# Antibody Fv designs against a VOC family protein from Weeksellaceae

Target, the VOC family protein (possibly a single domain of it): MITDIIAKLPMRQKGLTLNFYKKLGFTVFGNEFDNYLMLQRDNLQLHFFEFKNLVPDENYGQIYIRTTSIEDLFNTFIENKVAIHPNGHLAEKIWGQKEFSILDPDSNLITFGETLN

Starting Fv, with heavy (HC) and light (LC) chains each numbered sequentially: VH: EVQLQESGPSLVKPSQTLSLTCSVTGDSITTGYWSWIRKFPGNKLEYMGYIDYRGNTYYHPSLKSRISITRDTSKNQYYLQLNSVTTEDTATYYCASIWDIVWGAGTTVTVSS VL: DIVLTQSPATLSVTPGDSVSLSCRASQSVEVALHWYQQKSHESPRLLIKYAKFKDSGIPSRFSGSGSGTDFTLSINSVETEDFGMYFCQQIKTNPRTFGGGTKLEIK

Co-folded model of the target and the binder:
């Protein structure tokens, strides 16, 4: 039985990544490592590995996060001064999801989605 | 804090190429979306286009045949070229960050003989 | 292209009055609309992002509302420093477009 799947995304500077994801409501958990960051929110985890020479415009790291309250999440991110991706504003999509997207400091693309009913 | 500053000629003759530079400080142009906007006499604003963090461009369809937006990441600058200008291109030109929603001070360009 | 129609074109008021500026989109932009102020000889200043969120440092007398096609910028108790041009911008689709502006001037 597989119990979990956890995304591992690149980061150039641990402090910048931590500060960004705190604005998204994530917190540090587990053991501390200089070159690795483990974050949690609700029952979800995100991990980050150090990649100092990452070129952000060549980074295609992506994750999709499902939520049951996307409008509240969008409003909260705006209030917390999280920038919304210019091509990923909150909108209903033809594939049955309401979505918005953000970029983290290393240009990882984070898409949030809620199923339309 | 992100700051943008336009520079270039204030007077350009008809049929010449208008070339402007946007110098960016406080953030790297390898992140975000970087645009050019102009304001005509009479207060009409026109969104000309942008260059994104990957170097991809978008141009307003009415300008597509004459416009070029490029960048130099080592100088943290991006550029506007507008070919074959006419007096109708007389405007104040702004560079702006789409990401931070911040505008430069603007530079007025007159196209005249 | 999405056309934004601002009304009125000019609004003459006395300091202390409360006003509402309208922006209508030719098709839904959902919440993807910004409001800017531009005073004489200055660059545009962001007031309201995503229809209703005030930018940092914007006075509490400014507020935004609306979604879809109809949007309103409200100024409660206009101050002398508020006179100038006001523009809406849609950011849902390219080309991103601006309204024609509303001039707020002293009566």

All structures and outcomes described here were predicted by a model, and none was measured.

## The target's D57–Y60 segment and H85–H89 loop

With HC R54K and LC N94E, the starting design's predicted grip on the target loosened. HC R54, in CDR-H2, had hydrogen-bonded to the backbone of target D57 and N59 and to Y60, whereas LC N94, in CDR-L3, had no stable partner. Lysine lacks arginine's spread of hydrogen-bond donors, which may have mattered, but the variant could not be placed reliably on the target.

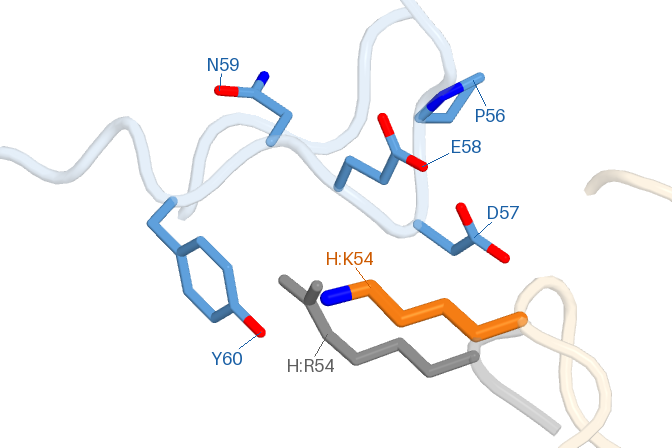
HC R54K beside target D57, N59 and Y60, with the old side chain gray, the new one orange and target residues blue. Here and below, any dashes link polar atoms that lie close in one sampled model; some don't hold up in repeat predictions, and the text doesn't count them.

Carrying HC R54K and LC I91V, the binder was predicted to attach far less firmly. LC I91, in CDR-L3, had rested against target H89 and hydrogen-bonded to it through its own backbone. Valine keeps that backbone but offers less packing surface. No dependable pose emerged, and the two replacements' effects could not be separated.

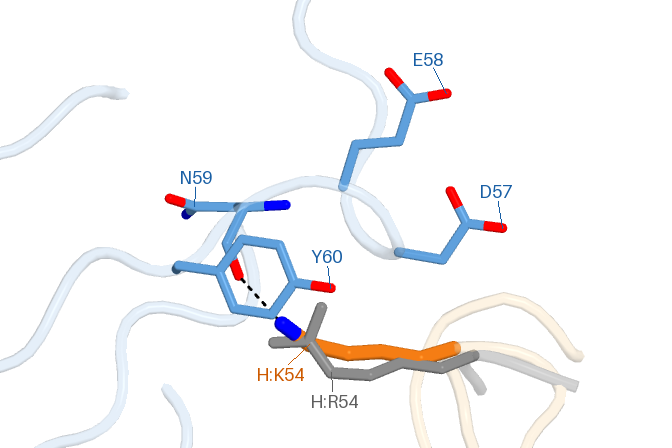
HC R54K beside target D57, N59 and Y60.

Following HC Y33F and LC V31I, modelled binding was much weaker. HC Y33, in CDR-H1, had lain against target H85 and P86, and LC V31, in CDR-L1, against F74. One replacement removed a hydroxyl and the other added bulk, but the resulting pose was too uncertain to explain the loss.

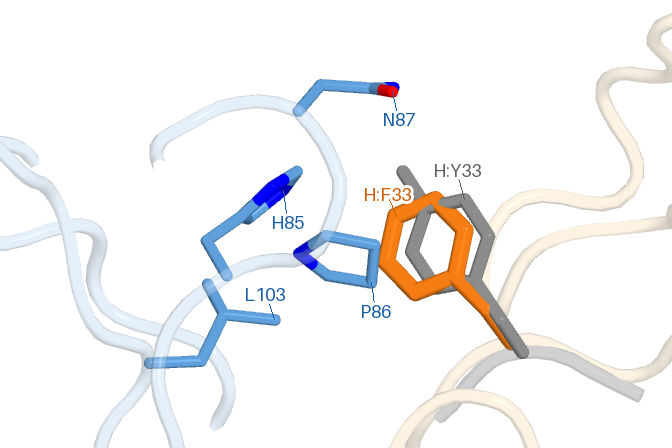
HC Y33F near target H85, P86 and N87.

The predicted outcome for HC R54K with LC A32P, relative to the running best, was a large loss. LC A32, in CDR-L1, had sat against target H89. Proline restricts the backbone and might have distorted this loop, although the lysine was also a possible cause and the binding geometry was unresolved.

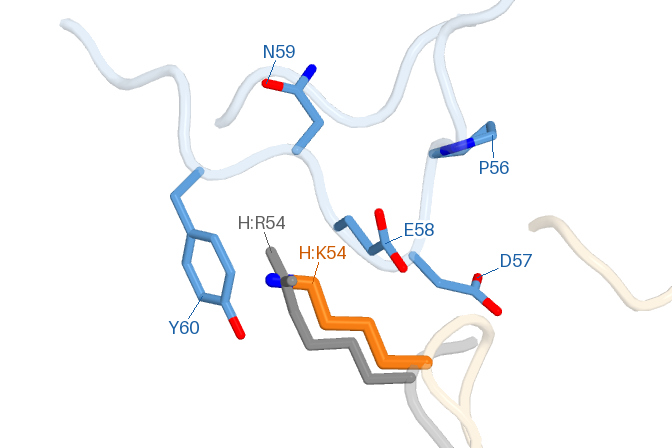
HC R54K near target residues P56 to Y60.

With HC R54Q and LC residues unchanged, but with HC I98L added, binding was expected to be far poorer. Glutamine is shorter than arginine and lacks its charge, a plausible handicap beside acidic target D57. Leucine shifted the branch point of HC I98, a CDR-H3 residue that had touched target P86. The model gave no trustworthy arrangement for the pair.

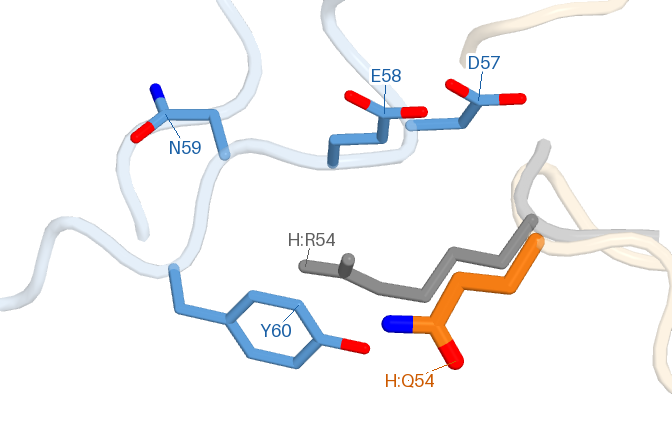
HC R54Q laid onto the earlier design's pose, beside target D57, N59 and Y60.

LC E30G with LC I91V appeared highly detrimental to predicted binding. Glycine removed the CDR-L1 side chain that had leaned on target A91, while valine shortened the one against H89. Reduced packing and a more flexible loop were possible causes, though the complex was poorly defined.

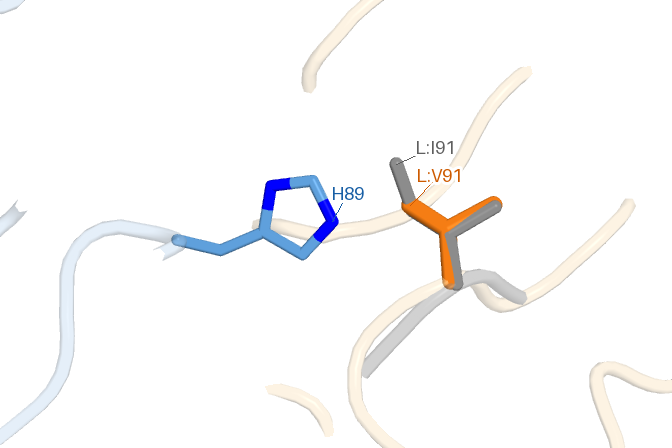
LC I91V beside target H89.

With HC R54E and LC Y50S, the computed grip loosened greatly. Glutamate brought a negative charge to the position facing target D57. LC Y50, in CDR-L2, had covered target F74, I78, I84 and H89 and hydrogen-bonded to H89, a span far beyond serine's reach. Either replacement could explain the lack of a reliable pose.

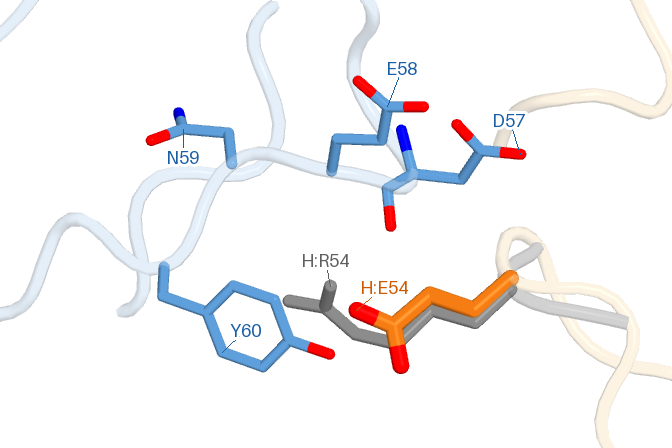
HC R54E laid onto the earlier design's pose, near target D57, N59 and Y60.

## Around target P86 and K81

Carrying HC Y50W and LC R96Q, the binder was expected to attach much less firmly. HC Y50, in CDR-H2, had only grazed target N87, while LC R96, in CDR-L3, had donated a hydrogen bond to the backbone of P86. A bulkier ring and a shorter, neutral donor may have fitted this loop poorly, but their placement was uncertain.

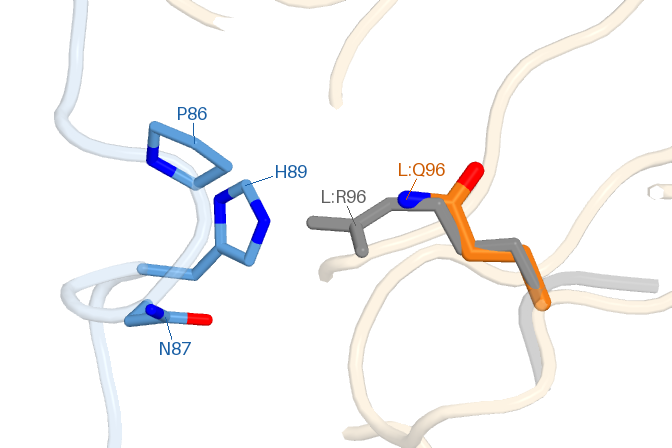
LC R96Q near target P86, N87 and H89.

Following HC W99M and LC S56D, predicted binding was stronger. In CDR-H3, flexible methionine kept tryptophan's nonpolar contacts with target A83, P86 and L103. In CDR-L2, aspartate turned serine's hydrogen bond with target K81 into a salt bridge. Charge pairing offered a plausible explanation, although neither replacement was tested alone. Both were carried forward in the new running best.

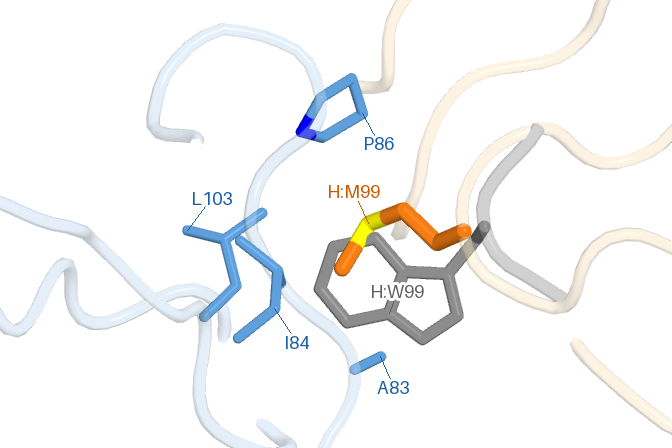
HC W99M among target A83, I84, P86 and L103.

For LC D56N with LC R96H, the modelled outcome was a large loss against this running best. Asparagine removed the charge that had paired with target K81, and histidine lacked the length of the arginine that had reached the P86 backbone. Both chains were left without a dependable position on the target, and neither replacement could be singled out.

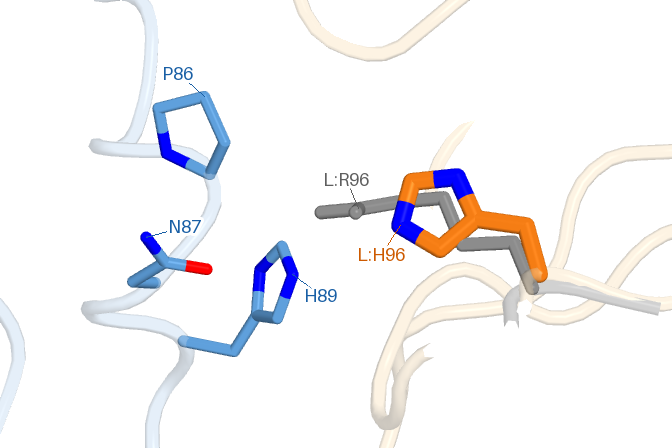
LC R96H laid onto the earlier design's pose, near target P86, N87 and H89.

When HC Y33F was made alone, binding was predicted to be better. In the running best, the tyrosine had hydrogen-bonded to target H85 as well as resting on H85 and P86. Phenylalanine kept only the packing, suggesting that the ring mattered more than the hydroxyl. The earlier loss with this replacement may therefore have reflected LC V31I or the different background. HC F33 joined the running best.

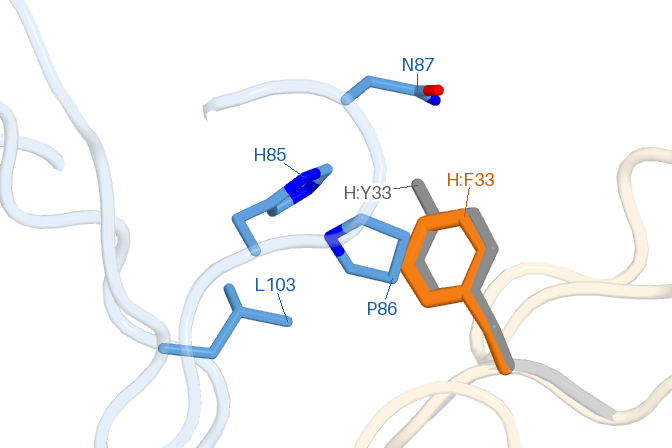
HC Y33F against target H85 and P86.

## The LC loops and HC position 54

HC R54K with LC Y50L appeared severely detrimental to computed binding. Leucine could supply nonpolar surface for target F74, I78 and I84, but had neither tyrosine's flat ring nor a hydroxyl for H89. The arginine's bonding to target D57, N59 and Y60 was disturbed at the same time, and no credible pose resulted.

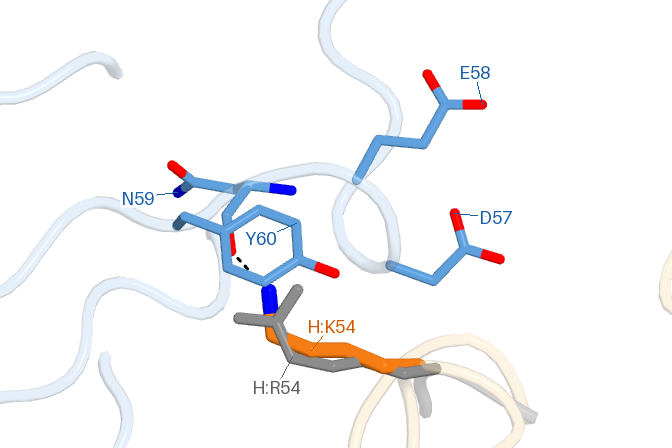
HC R54K near target residues D57 to Y60.

With LC P95L, the predicted grip neither tightened nor loosened appreciably. Neither proline nor leucine at this CDR-L3 position touched the target consistently. Elsewhere, LC E30 and LC R96 lost their hydrogen bonds to the backbone of target E92 and P86, respectively, suggesting that these bonds were not essential. The replacement was not kept.

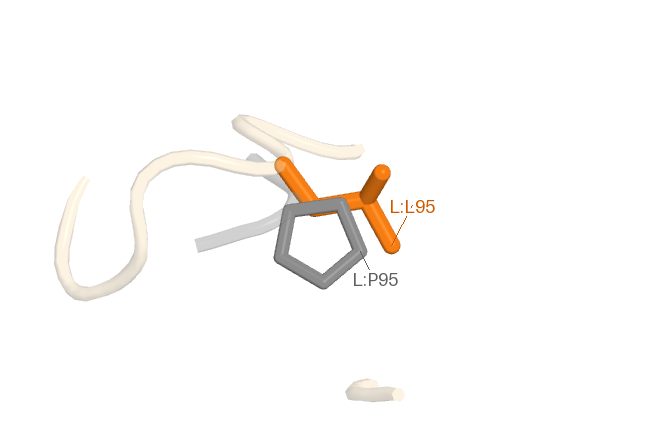
LC P95L, with no target residue close enough to be drawn.

Carrying LC F53S and LC R96K, the binder was modelled as attaching far less firmly. LC F53, in CDR-L2, had lain along a target helix at N75, I78 and E79, whereas serine only skimmed I78 and E79. Lysine kept the charge at LC position 96 but merely brushed target P86 and N87, without the backbone hydrogen bond. Thinner contact at either site could have contributed.

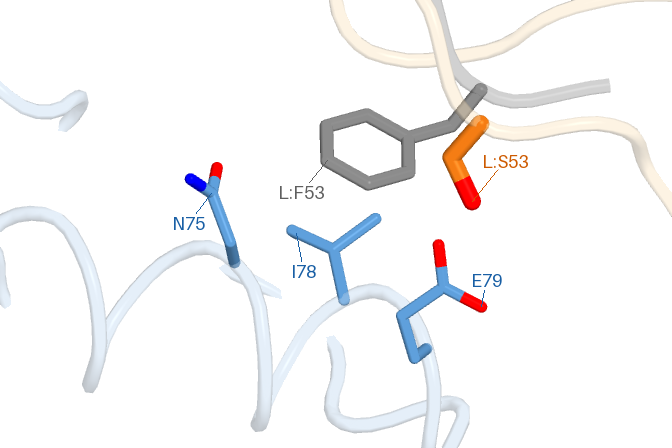
LC F53S beside target N75, I78 and E79.

Following HC R54Q alone, expected binding was weaker. Glutamine still touched target D57, but the hydrogen bonds to the D57 and N59 backbone disappeared, as did all contact with Y60. This isolated replacement suggested that the site favored arginine's long reach and branched donor group, consistent with the losses in designs carrying lysine or glutamate there. HC R54 was retained.

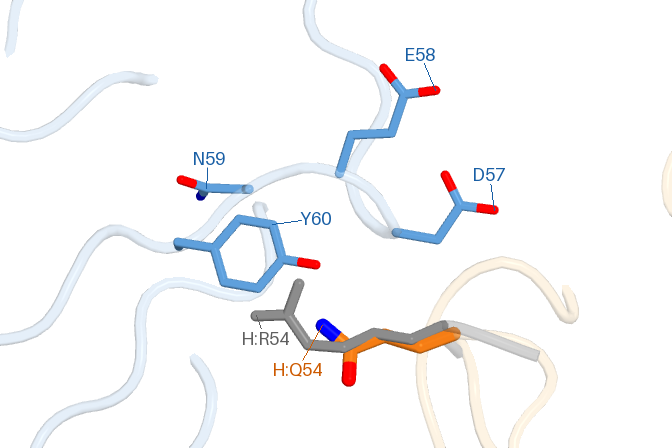
HC R54Q beside target D57, N59 and Y60.

The predicted outcome for LC I91D with LC K92E was roughly a wash. Aspartate preserved the packing and backbone hydrogen bond to target H89 and added further hydrogen bonding to it. Its CDR-L3 neighbor, which as lysine had grazed H89, made only glancing contact with H89, L90 and A91 as glutamate. LC V31 gained contact with target F74, while LC E30 lost its bond to the E92 backbone. These shifts may have offset one another, and the running best stayed unchanged.

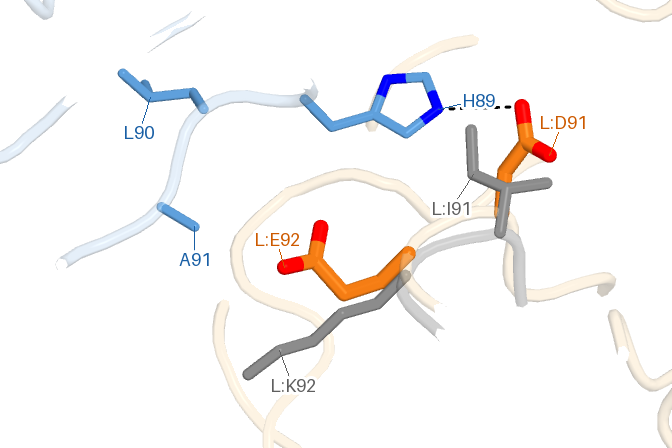
LC I91D and LC K92E near target H89, L90 and A91.

## The HC loops near target P56 and N87

With HC T30L and HC Y50R, binding was expected to be much poorer. In CDR-H1, threonine had only brushed target P56, D57 and S107. Leucine settled against P56, as did HC Y53. However, arginine lost the hydrogen bond that HC Y50 made to target N87 in the running best, and LC E30 again lost its bond to E92. The added packing evidently did not compensate, though the contacts did not explain the size of the loss.

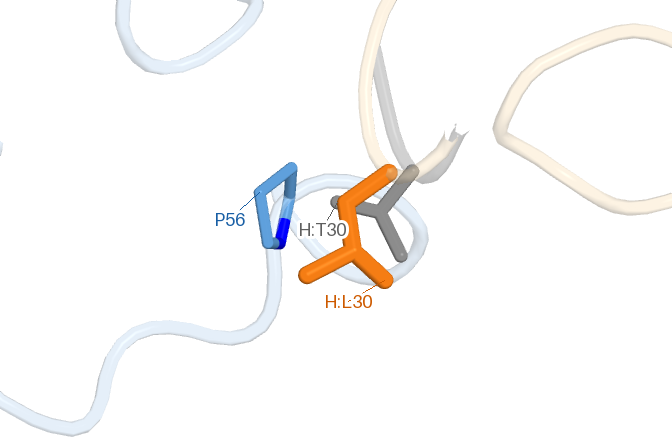
HC T30L beside target P56.

HC Y50E with HC I98Q appeared beneficial to predicted binding. Glutamate gave up the hydrogen bond to target N87 and made no lasting target contact, and glutamine only grazed P86, where isoleucine had packed. The new contacts arose elsewhere: HC F33 met N87, and LC R96 both packed against P86 and hydrogen-bonded to N87. The pair may have let these neighbors settle closer to the target loop, but neither replacement was isolated. Both were carried forward.

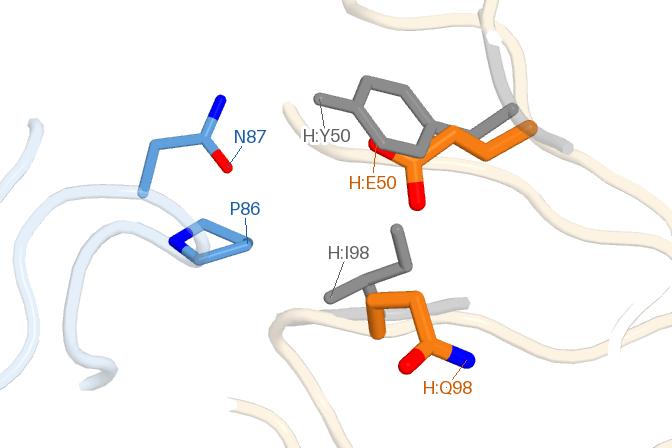
HC I98Q and HC Y50E near target P86 and N87.

## The resulting interface

The best design carried HC Y33F, HC Y50E, HC I98Q, HC W99M and LC S56D. It was predicted to bind far better than the starting design, with moderate confidence in the modelled interface.

Its sequence was: VH: EVQLQESGPSLVKPSQTLSLTCSVTGDSITTGFWSWIRKFPGNKLEYMGEIDYRGNTYYHPSLKSRISITRDTSKNQYYLQLNSVTTEDTATYYCASQMDIVWGAGTTVTVSS VL: DIVLTQSPATLSVTPGDSVSLSCRASQSVEVALHWYQQKSHESPRLLIKYAKFKDDGIPSRFSGSGSGTDFTLSINSVETEDFGMYFCQQIKTNPRTFGGGTKLEIK

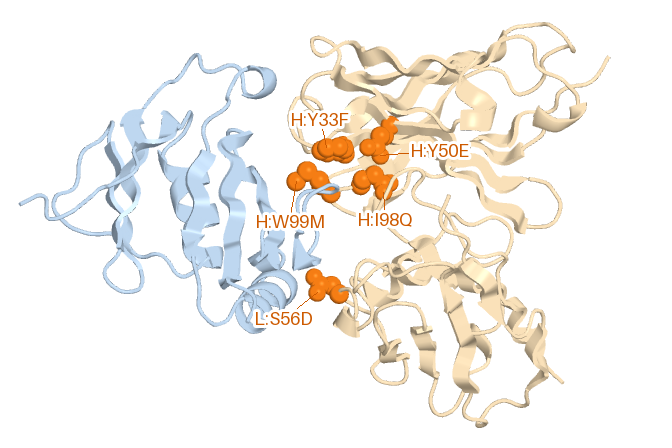
The whole final complex, with the target pale blue, the binder pale orange and side chains that differ from the start shown as orange spheres.

At the target's D57–Y60 segment, the predictions favored arginine at HC position 54 as a long hydrogen-bond donor. Framework HC R71 formed a salt bridge with D57, and HC Y53 covered nearby L103 and S107, though neither was varied. Around target P86, the favored combination was nonpolar HC F33 and HC M99 with the long, basic LC R96. Polar HC E50 and HC Q98 suited this arrangement despite making little direct contact.

On the LC side, the best design placed aromatic LC Y50 and LC F53 over the target helix bearing F74 and I78, and acidic LC D56 opposite K81. Small LC A32 and the backbone of LC position 91 met target H89, with isoleucine or aspartate accommodated at 91, the latter alongside LC E92.

The predictions argued against replacing HC R54. They also disfavored shrinking the LC aromatics, replacing LC R96, neutralizing LC D56, putting valine at LC position 91 or proline at LC position 32, and placing tryptophan or arginine at HC position 50, although these were examined only in paired replacements. Overall, they favored retained packing and complementary charge over simply adding hydrogen bonds.